# A minibinder against a CENP-V/GFA domain

The target is a CENP-V/GFA domain-containing protein from Aspergillaceae.

Target sequence: MSFFPTPTSERSTHQGSCHCGAVRFHFSLSPPLSEYPVVNCNCSICSKNGYLLVYPSLKDFTLESGDETIRTHQFGRHQAKHEFCGTCGSSCFIRLVGEDAPSIVAVNVRLLEECDLDKLNYKKVDGRSF

Starting binder: GSEEERREAVRELERLHLELKVLVDISGEDEVAERALEEMERSYRRYKRRGGEGARRVLRRFRRWHRRYMRLR

Folding the sequences together gives this model.
């Protein structure tokens, strides 16, 4: 069971934005989103921010606008930057930091344009069990 | 085991290490989980410095942790 499915010959490309439109981005996934395990973790931050996460490679993710509007929350060991729109509060991405950080970005699929959230394949994760 | 079995163990270890790191880094709330990650990261770094020797021993530790996290399925 993996958050990081093996790439296939097919990809999907996605556009996303915060509610007010100041933060805009796009990324691609392989396998396509329709086959991608979308992570729904029950830990406190994920529950409070409403995260439904996919993990594109950083090279496949582009922030188009809104870098100046993004605000960051960190806690614990400060190894993750939880990024949200400072204007409308939409929870956007999680960037991993630190010497050994993997080259991925966690993207909240709630922000995707033209996406039916009811048709995605969710993977529930017990982040509270620690 | 065969060389293929060893390669599969290495791939699984790398995958579980990535999953553990991402999960704990994102959730960040639980000192017990963070301490467990630190201990497992030390084992993982030693394994990497030794050129991948001992993968099965380190993998057993990661599998134990992974089973605890994935109880929800």
């Amino acid at each position: 069971m993996s958050f990081f499915p093996t790439p296939t010959s097919e990809r999907s490309t996605h556009q996303g934005s915060c509610h007010c439109g100041a933060v805009r981005f796009h990324f691609s996934l392989s396998p396509p989103l329709s086959e991608y395990p979308v992570v729904n973790c029950n830990c406190s931050i994920c529950s409070k921010n409403g995260y439904l996460l996919v993990y594109p490679s950083l090279k496949d993710f582009t922030l188009e606008s809104g870098d100046e509007t993004i605000r960051t929350h960190q806690f614990g060991r400060h190894q993750a930057k939880h990024e949200f729109c400072g204007t409308c509060g939409s929870s956007c991405f999680i960037r991993l930091v630190g010497e050994d950080a993997p080259s991925i970005v966690a993207v909240n699929v709630r922000l995707l344009e033209e996406c039916d959230l009811d048709k995605l394949n969710y993977k529930k994760v017990d982040g509270r069990s620690f | 085991g065969s060389e293929e079995e060893r390669r599969e163990a290495v791939r699984e270890l790398e995958r579980l290490h990535l999953e553990l790191k991402v999960l704990v880094d994102i959730s960040g709330e639980d000192e017990v989980a963070e301490r467990a990650l630190e201990e497992m990261e030390r084992s993982y770094r030693r394994y990497k410095r030794r050129g991948g020797e001992g993968a099965r021993r380190v993998l057993r530790r990661f599998r134990r942790w992974h089973r605890r996290y994935m109880r929800l399925r």

All structures and effects on binding described here come from computational prediction, not from laboratory measurement.

## The first helix

The first candidate makes two swaps in the binder's first helix, V22→F/I26→Y. In the starting design, which serves as the reference, V22 rests against target F4 and Y55, while I26 touches target I94 and hydrogen bonds through its backbone to target H82. The pair is computed to be strongly unfavorable, and the binder can no longer be placed reliably. The aromatic rings probably need more room than the site offers, though either could be responsible.

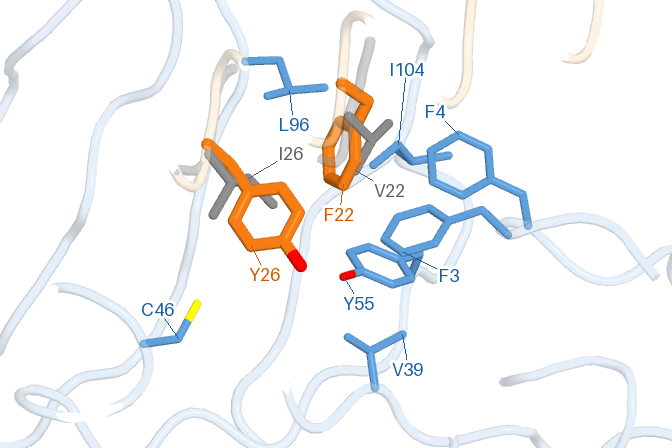
V22→F/I26→Y near target F4, Y55 and L96, with old side chains in gray, new ones in orange and target residues in blue. Throughout, dashed lines are the polar contacts of just the one model drawn; only those that persist from model to model count as bonds in the text.

D25→L replaces an aspartate on the same helix that lies against target Q79. Predicted affinity is higher, and this candidate becomes the reference. Leucine keeps the Q79 contact and also reaches target L96, while binder K21 gains a hydrogen bond to the backbone of target D100. A nonpolar side chain plausibly suits L96 better than a carboxylate, which is costly to remove from water.

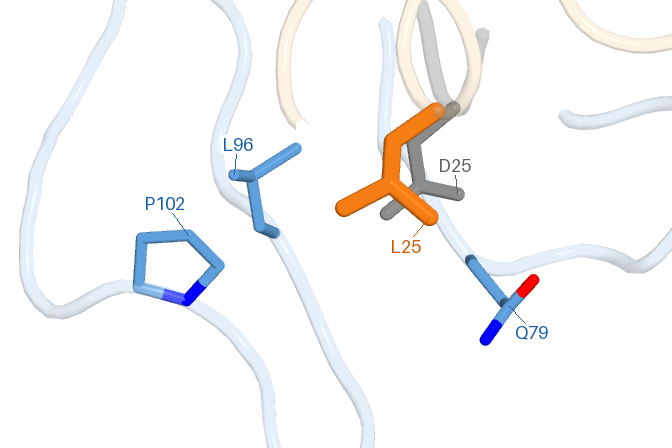
D25→L beside target Q79, L96 and P102.

Binder E19 lies along target S2, F3 and F4, hydrogen bonding to S2 and to the backbone of F3. With E19→Q, predicted affinity is lower. Glutamine retains the packing and the S2 bond but loses the bond to F3. Because the two side chains are nearly the same shape, the result suggests that the charge or the second acceptor oxygen of glutamate matters here.

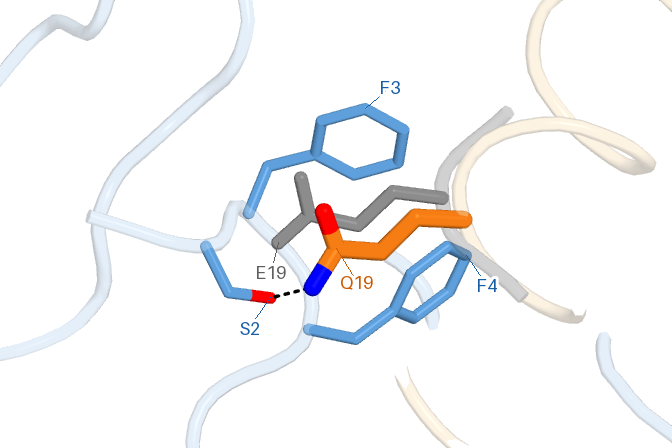
E19→Q against target S2, F3 and F4.

## The second helix and its surroundings

V32→I adds one carbon to a residue in the binder's second helix that only grazes target F130. The swap is computed to be neutral and is not kept. Isoleucine makes fuller contact with the F130 ring, but that small gain appears insufficient by itself.

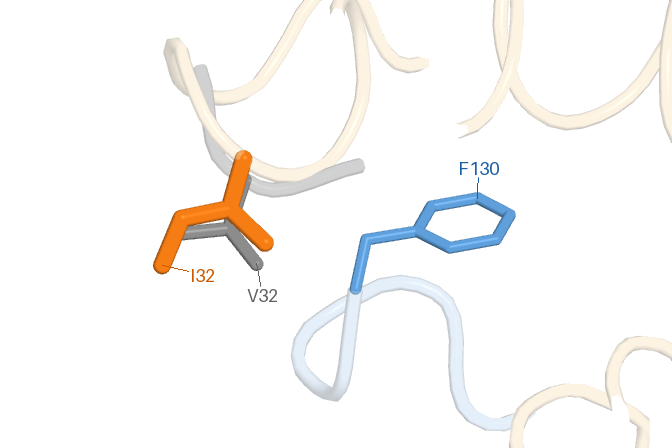
V32→I next to target F130.

G28→Y/R71→N changes a loop glycine at the edge of target F75 and a third-helix arginine in marginal contact with target D126. Predicted affinity is about the same, so the reference stands. The tyrosine lies against target G76 and R77, the asparagine finds no lasting partner, and binder L25 loses its contact with target L96. Gains and losses may simply cancel.

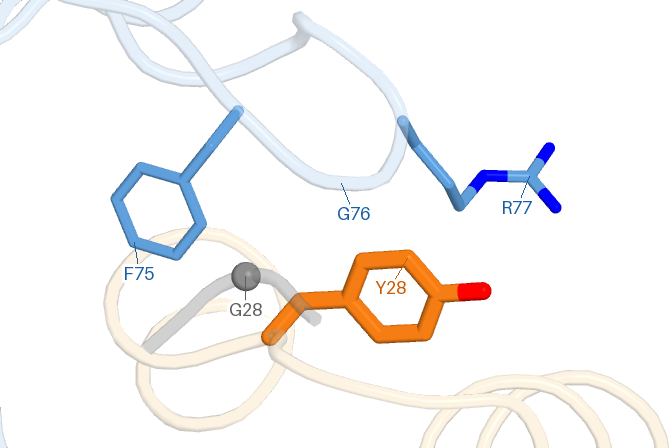
G28→Y beside target F75, G76 and R77.

The next candidate is V32→I/E39→R, both in the second helix. V32 skims target F130, and E39 has no consistent contact with the target. The combination is computed to be strongly favorable, and both swaps join L25 in the new reference.

The binder settles into a different pose. I32 meets target G127 and F130, and R39 also lies against F130. Three unchanged binder residues gain polar contacts: E29 hydrogen bonds to the backbone of target S44, R35 to the backbone of target G127, and D30 forms a salt bridge with target R77. Since V32→I alone is neutral, the gain depends on E39→R, although isoleucine may assist. F130 ends the target chain as modelled, so removing a negative charge near its terminal carboxylate, while adding contact with its ring, may let the helix approach.

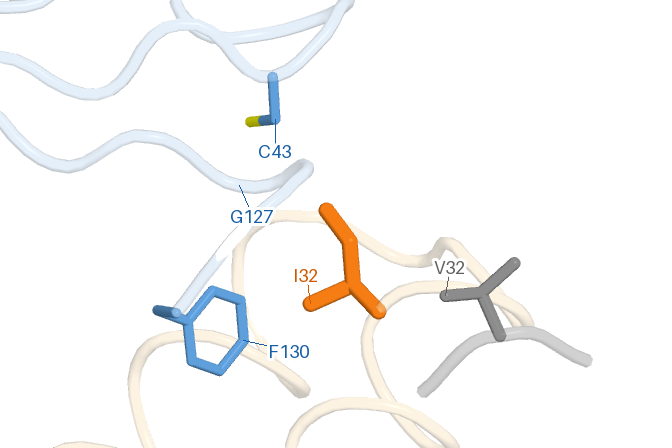
V32→I near target C43, G127 and F130, with the old binder laid onto the new pose.

R35→E/R73→W alters the second helix and the binder's last residue. R35 hydrogen bonds to the backbones of target G127 and R128 and leans on R128 and F130, whereas R73 only brushes target G76, R77 and H78. Predicted affinity is much lower. In a shifted pose, the tryptophan finds a broad patch that includes target N40, N42 and V125, but E35 has no steady partner, and the polar links from binder E29 and D30 disappear. Glutamate cannot donate hydrogen bonds to backbone carbonyls, which is a likely cause, though the tryptophan could also draw the binder out of position.

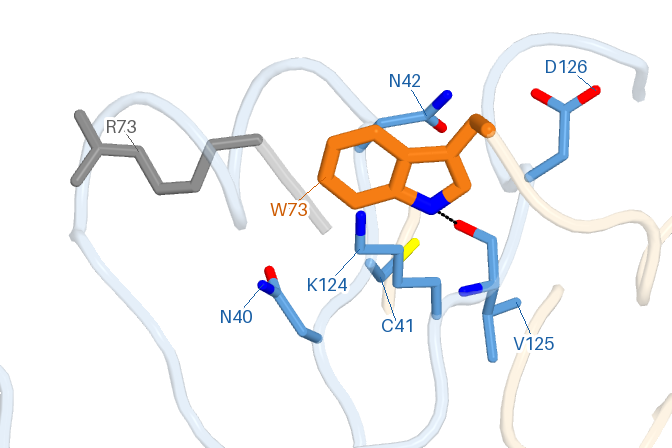
R73→W near target N40, N42, K124, V125 and D126, with the old binder laid onto the new pose.

I32→V/R35→E combines the same charge reversal with a shortening of the residue that touches target G127 and F130. This pair is also computed to be strongly unfavorable. Neither new side chain holds a contact, the pose moves, and binder E29 and D30 again lose their partners. The recurrence points toward R35 as important, although neither candidate changes it alone.

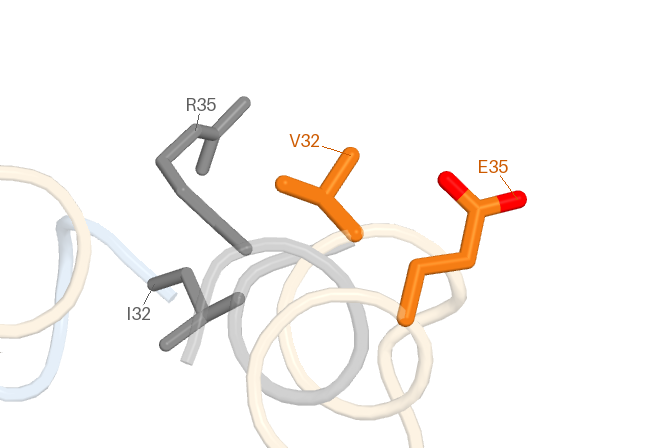
I32→V/R35→E with the old binder laid onto the new pose and no target residue close enough to draw.

## Contacts with target L96 and the chain ends

L25→M exchanges the leucine lying against target Q79 and L96 for a longer, more flexible side chain. Predicted affinity is essentially unchanged, and leucine stays. Methionine preserves both contacts and adds target A101, which suggests that either nonpolar residue covers the useful part of this patch.

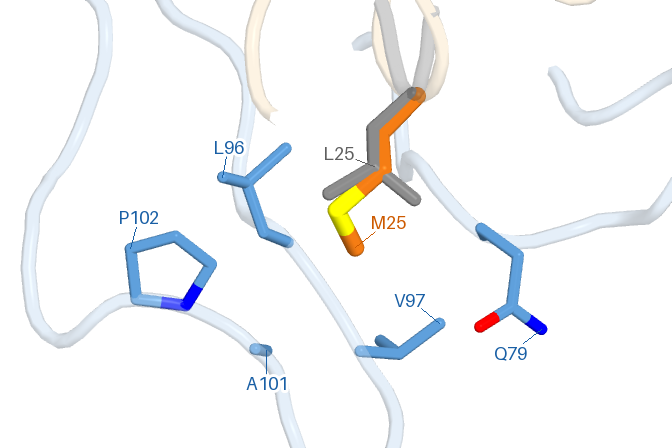
L25→M among target Q79, L96, A101 and P102.

R39→L removes the positive charge from a binder residue resting on target F130. The computed effect is neutral, and the reference keeps its arginine. Leucine still touches F130, although binder R42 loses a hydrogen bond to that residue's backbone. Position 39 thus seems not to need a positive charge, and the earlier gain more likely reflects the departure of glutamate or the contact with the ring.

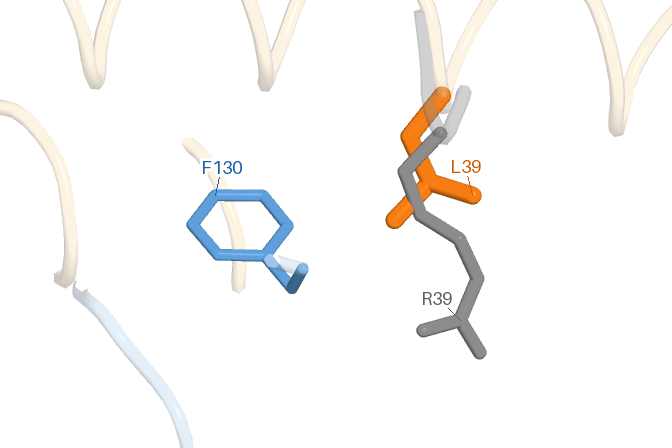
R39→L against target F130.

E19→K/L25→Q changes two first-helix residues, the glutamate bonded to target S2 and F3 and the leucine against target Q79 and L96. Predicted affinity is far lower, and no dependable bound arrangement emerges. There are no new contacts to interpret, but the result agrees with the earlier preferences for an acid at 19 and a nonpolar residue at 25. The share of each swap is unknown.

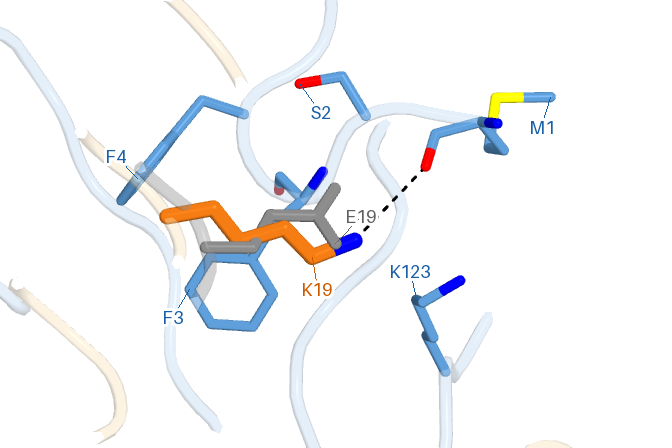
E19→K near target S2, F3, F4 and K123.

In R35→K/M70→I, the arginine being replaced bonds to the backbones of target G127 and R128, and the third-helix methionine touches target R77 and bonds to it through its own backbone. The candidate is computed to be strongly unfavorable. The binder shifts, leaving K35 without a stable contact and I70 only just reaching target V125 and F130. Lysine keeps the charge but lacks arginine's broad, flat array of hydrogen bond donors, which may be what this backbone needs. The loss of M70 may contribute too.

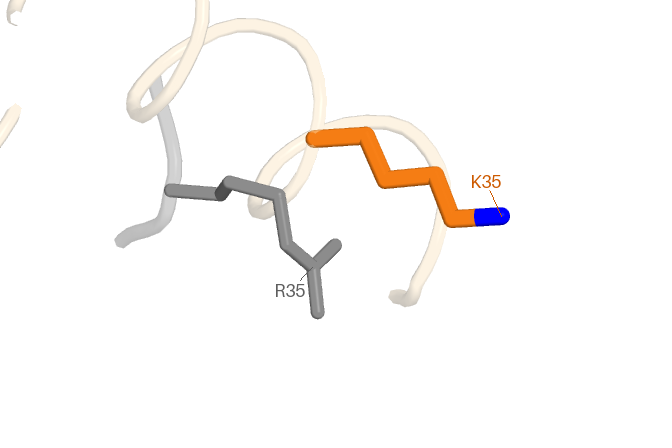
R35→K with the old binder laid onto the new pose and no target residue within drawing distance.

R39→Y puts an aromatic ring where arginine meets target F130. Predicted affinity holds level, and the swap is not adopted. Tyrosine touches both F130 and target M1, while binder E19 trades its hydrogen bond to target S2 for one to the backbone of target F4. Arginine, leucine and tyrosine all reach F130 and fare alike, so a sizeable side chain without negative charge appears sufficient.

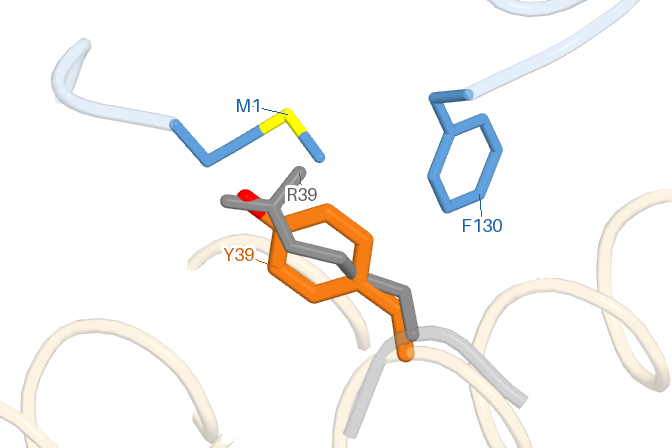
R39→Y beside target M1 and F130.

## Around target C43, F4 and R77

S27→T/R68→M alters a first-helix serine that sits against target C43 and a third-helix arginine at the fringe of target D100. The result is a much lower predicted affinity. Threonine still touches C43 and methionine grazes target F130, but the pose changes, separating binder E29, D30 and I32 from target S44, R77 and G127, respectively. The extra methyl group may crowd a tight spot, though an effect of M68 cannot be excluded.

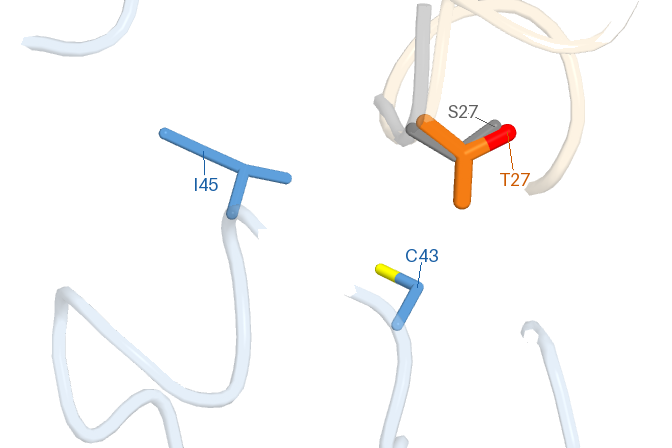
S27→T next to target C43 and I45.

E19→R/I32→M replaces the glutamate along target S2, F3 and F4 and the isoleucine on target G127 and F130. Together the swaps are computed to be strongly unfavorable. Arginine reproduces the glutamate's contacts, so those do not explain the decline. Methionine, however, scarcely reaches F130, and in the shifted pose binder R35 loses its bond to G127. A poorer fit at 32, the reversed charge at 19, or both could be responsible.

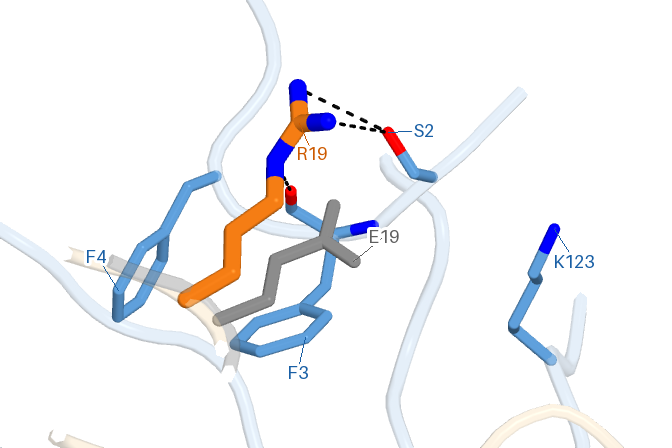
E19→R near target S2, F3, F4 and K123.

S27→Y changes only the serine facing target C43. Predicted affinity is far lower. Tyrosine touches target C41 as well as C43, but binder L23, E29 and I32 lose their respective contacts with target V125, S44 and G127. The ring probably wedges the surfaces apart. Taken with the threonine candidate, this suggests that position 27 needs to stay small.

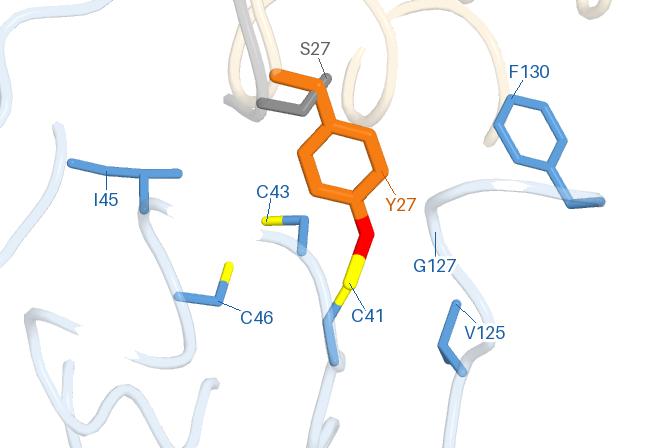
S27→Y among target C41, C43, V125, G127 and F130.

R71→L affects a third-helix residue that now has only a glancing contact with target R77. It is computed to make little difference, and the reference is retained. Leucine remains just as peripheral, which probably explains the tolerance.

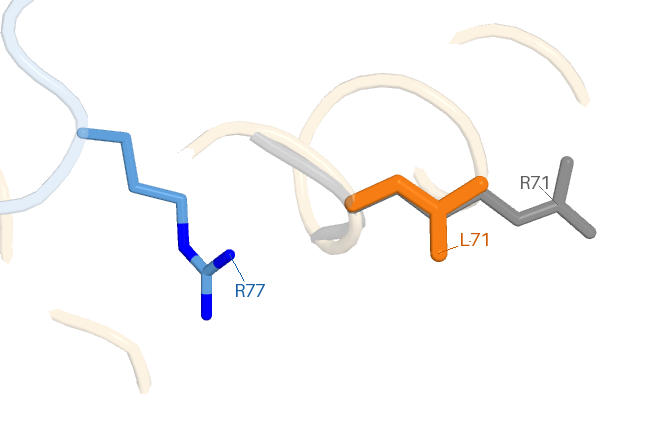
R71→L near target R77.

E34→R/E38→R reverses the charges of two second-helix glutamates, neither of which steadily touches the target in the reference. The double swap is computed to be strongly unfavorable. Both arginines end up near the positive charge of target R77. Although R34 gains a hydrogen bond to target Q79, the pose shifts and the salt bridge from binder D30 to R77 is lost. Repulsion is the likely reason, since charge can act even from positions that make no direct contact.

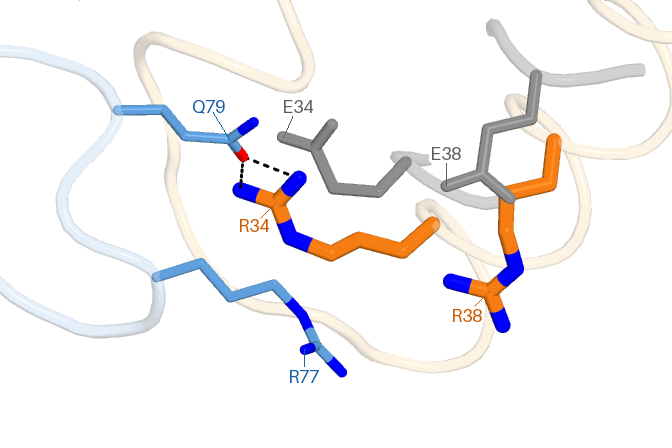
E34→R/E38→R near target R77 and Q79, with the old binder laid onto the new pose.

## The whole interface

The best design carries D25→L/V32→I/E39→R. Its predicted affinity is much higher than that of the starting binder, and its interface is modelled with confidence.

Final binder: GSEEERREAVRELERLHLELKVLVLISGEDEIAERALERMERSYRRYKRRGGEGARRVLRRFRRWHRRYMRLR

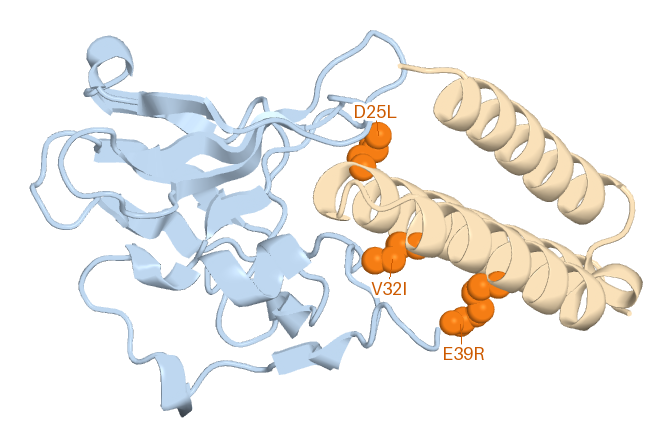
The final complex, with the target in pale blue, the binder in pale orange and the side chains of D25→L/V32→I/E39→R as orange spheres.

The predictions favor a first helix that lays aliphatic side chains on the target's nonpolar surface: binder L18 and V22 on target F4 and P102, L23 on V125 and F130, and I26 on I94. They prefer leucine or methionine at binder position 25, against target L96, along with glutamate at 19 for the target's N-terminal segment and a small serine at 27 beside target C43.

On the second helix, the favored designs gather around target F130, with isoleucine at binder position 32, arginine at 35 bonding to the nearby target backbone, and arginine, leucine or tyrosine at 39. Binder E29 reaches target S44, and D30 pairs with target R77, which binder Y69, M70 and L72 also touch.

The predictions argue against bulk at binder position 27, paired aromatic rings at 22 and 26, glutamate at 39, and paired positive charges at 34 and 38. Every candidate that replaces E19 or R35 also has lower predicted affinity, although most carry a second swap. Added contacts alone are a poor guide, as several candidates gain them at one position while losing others across the interface.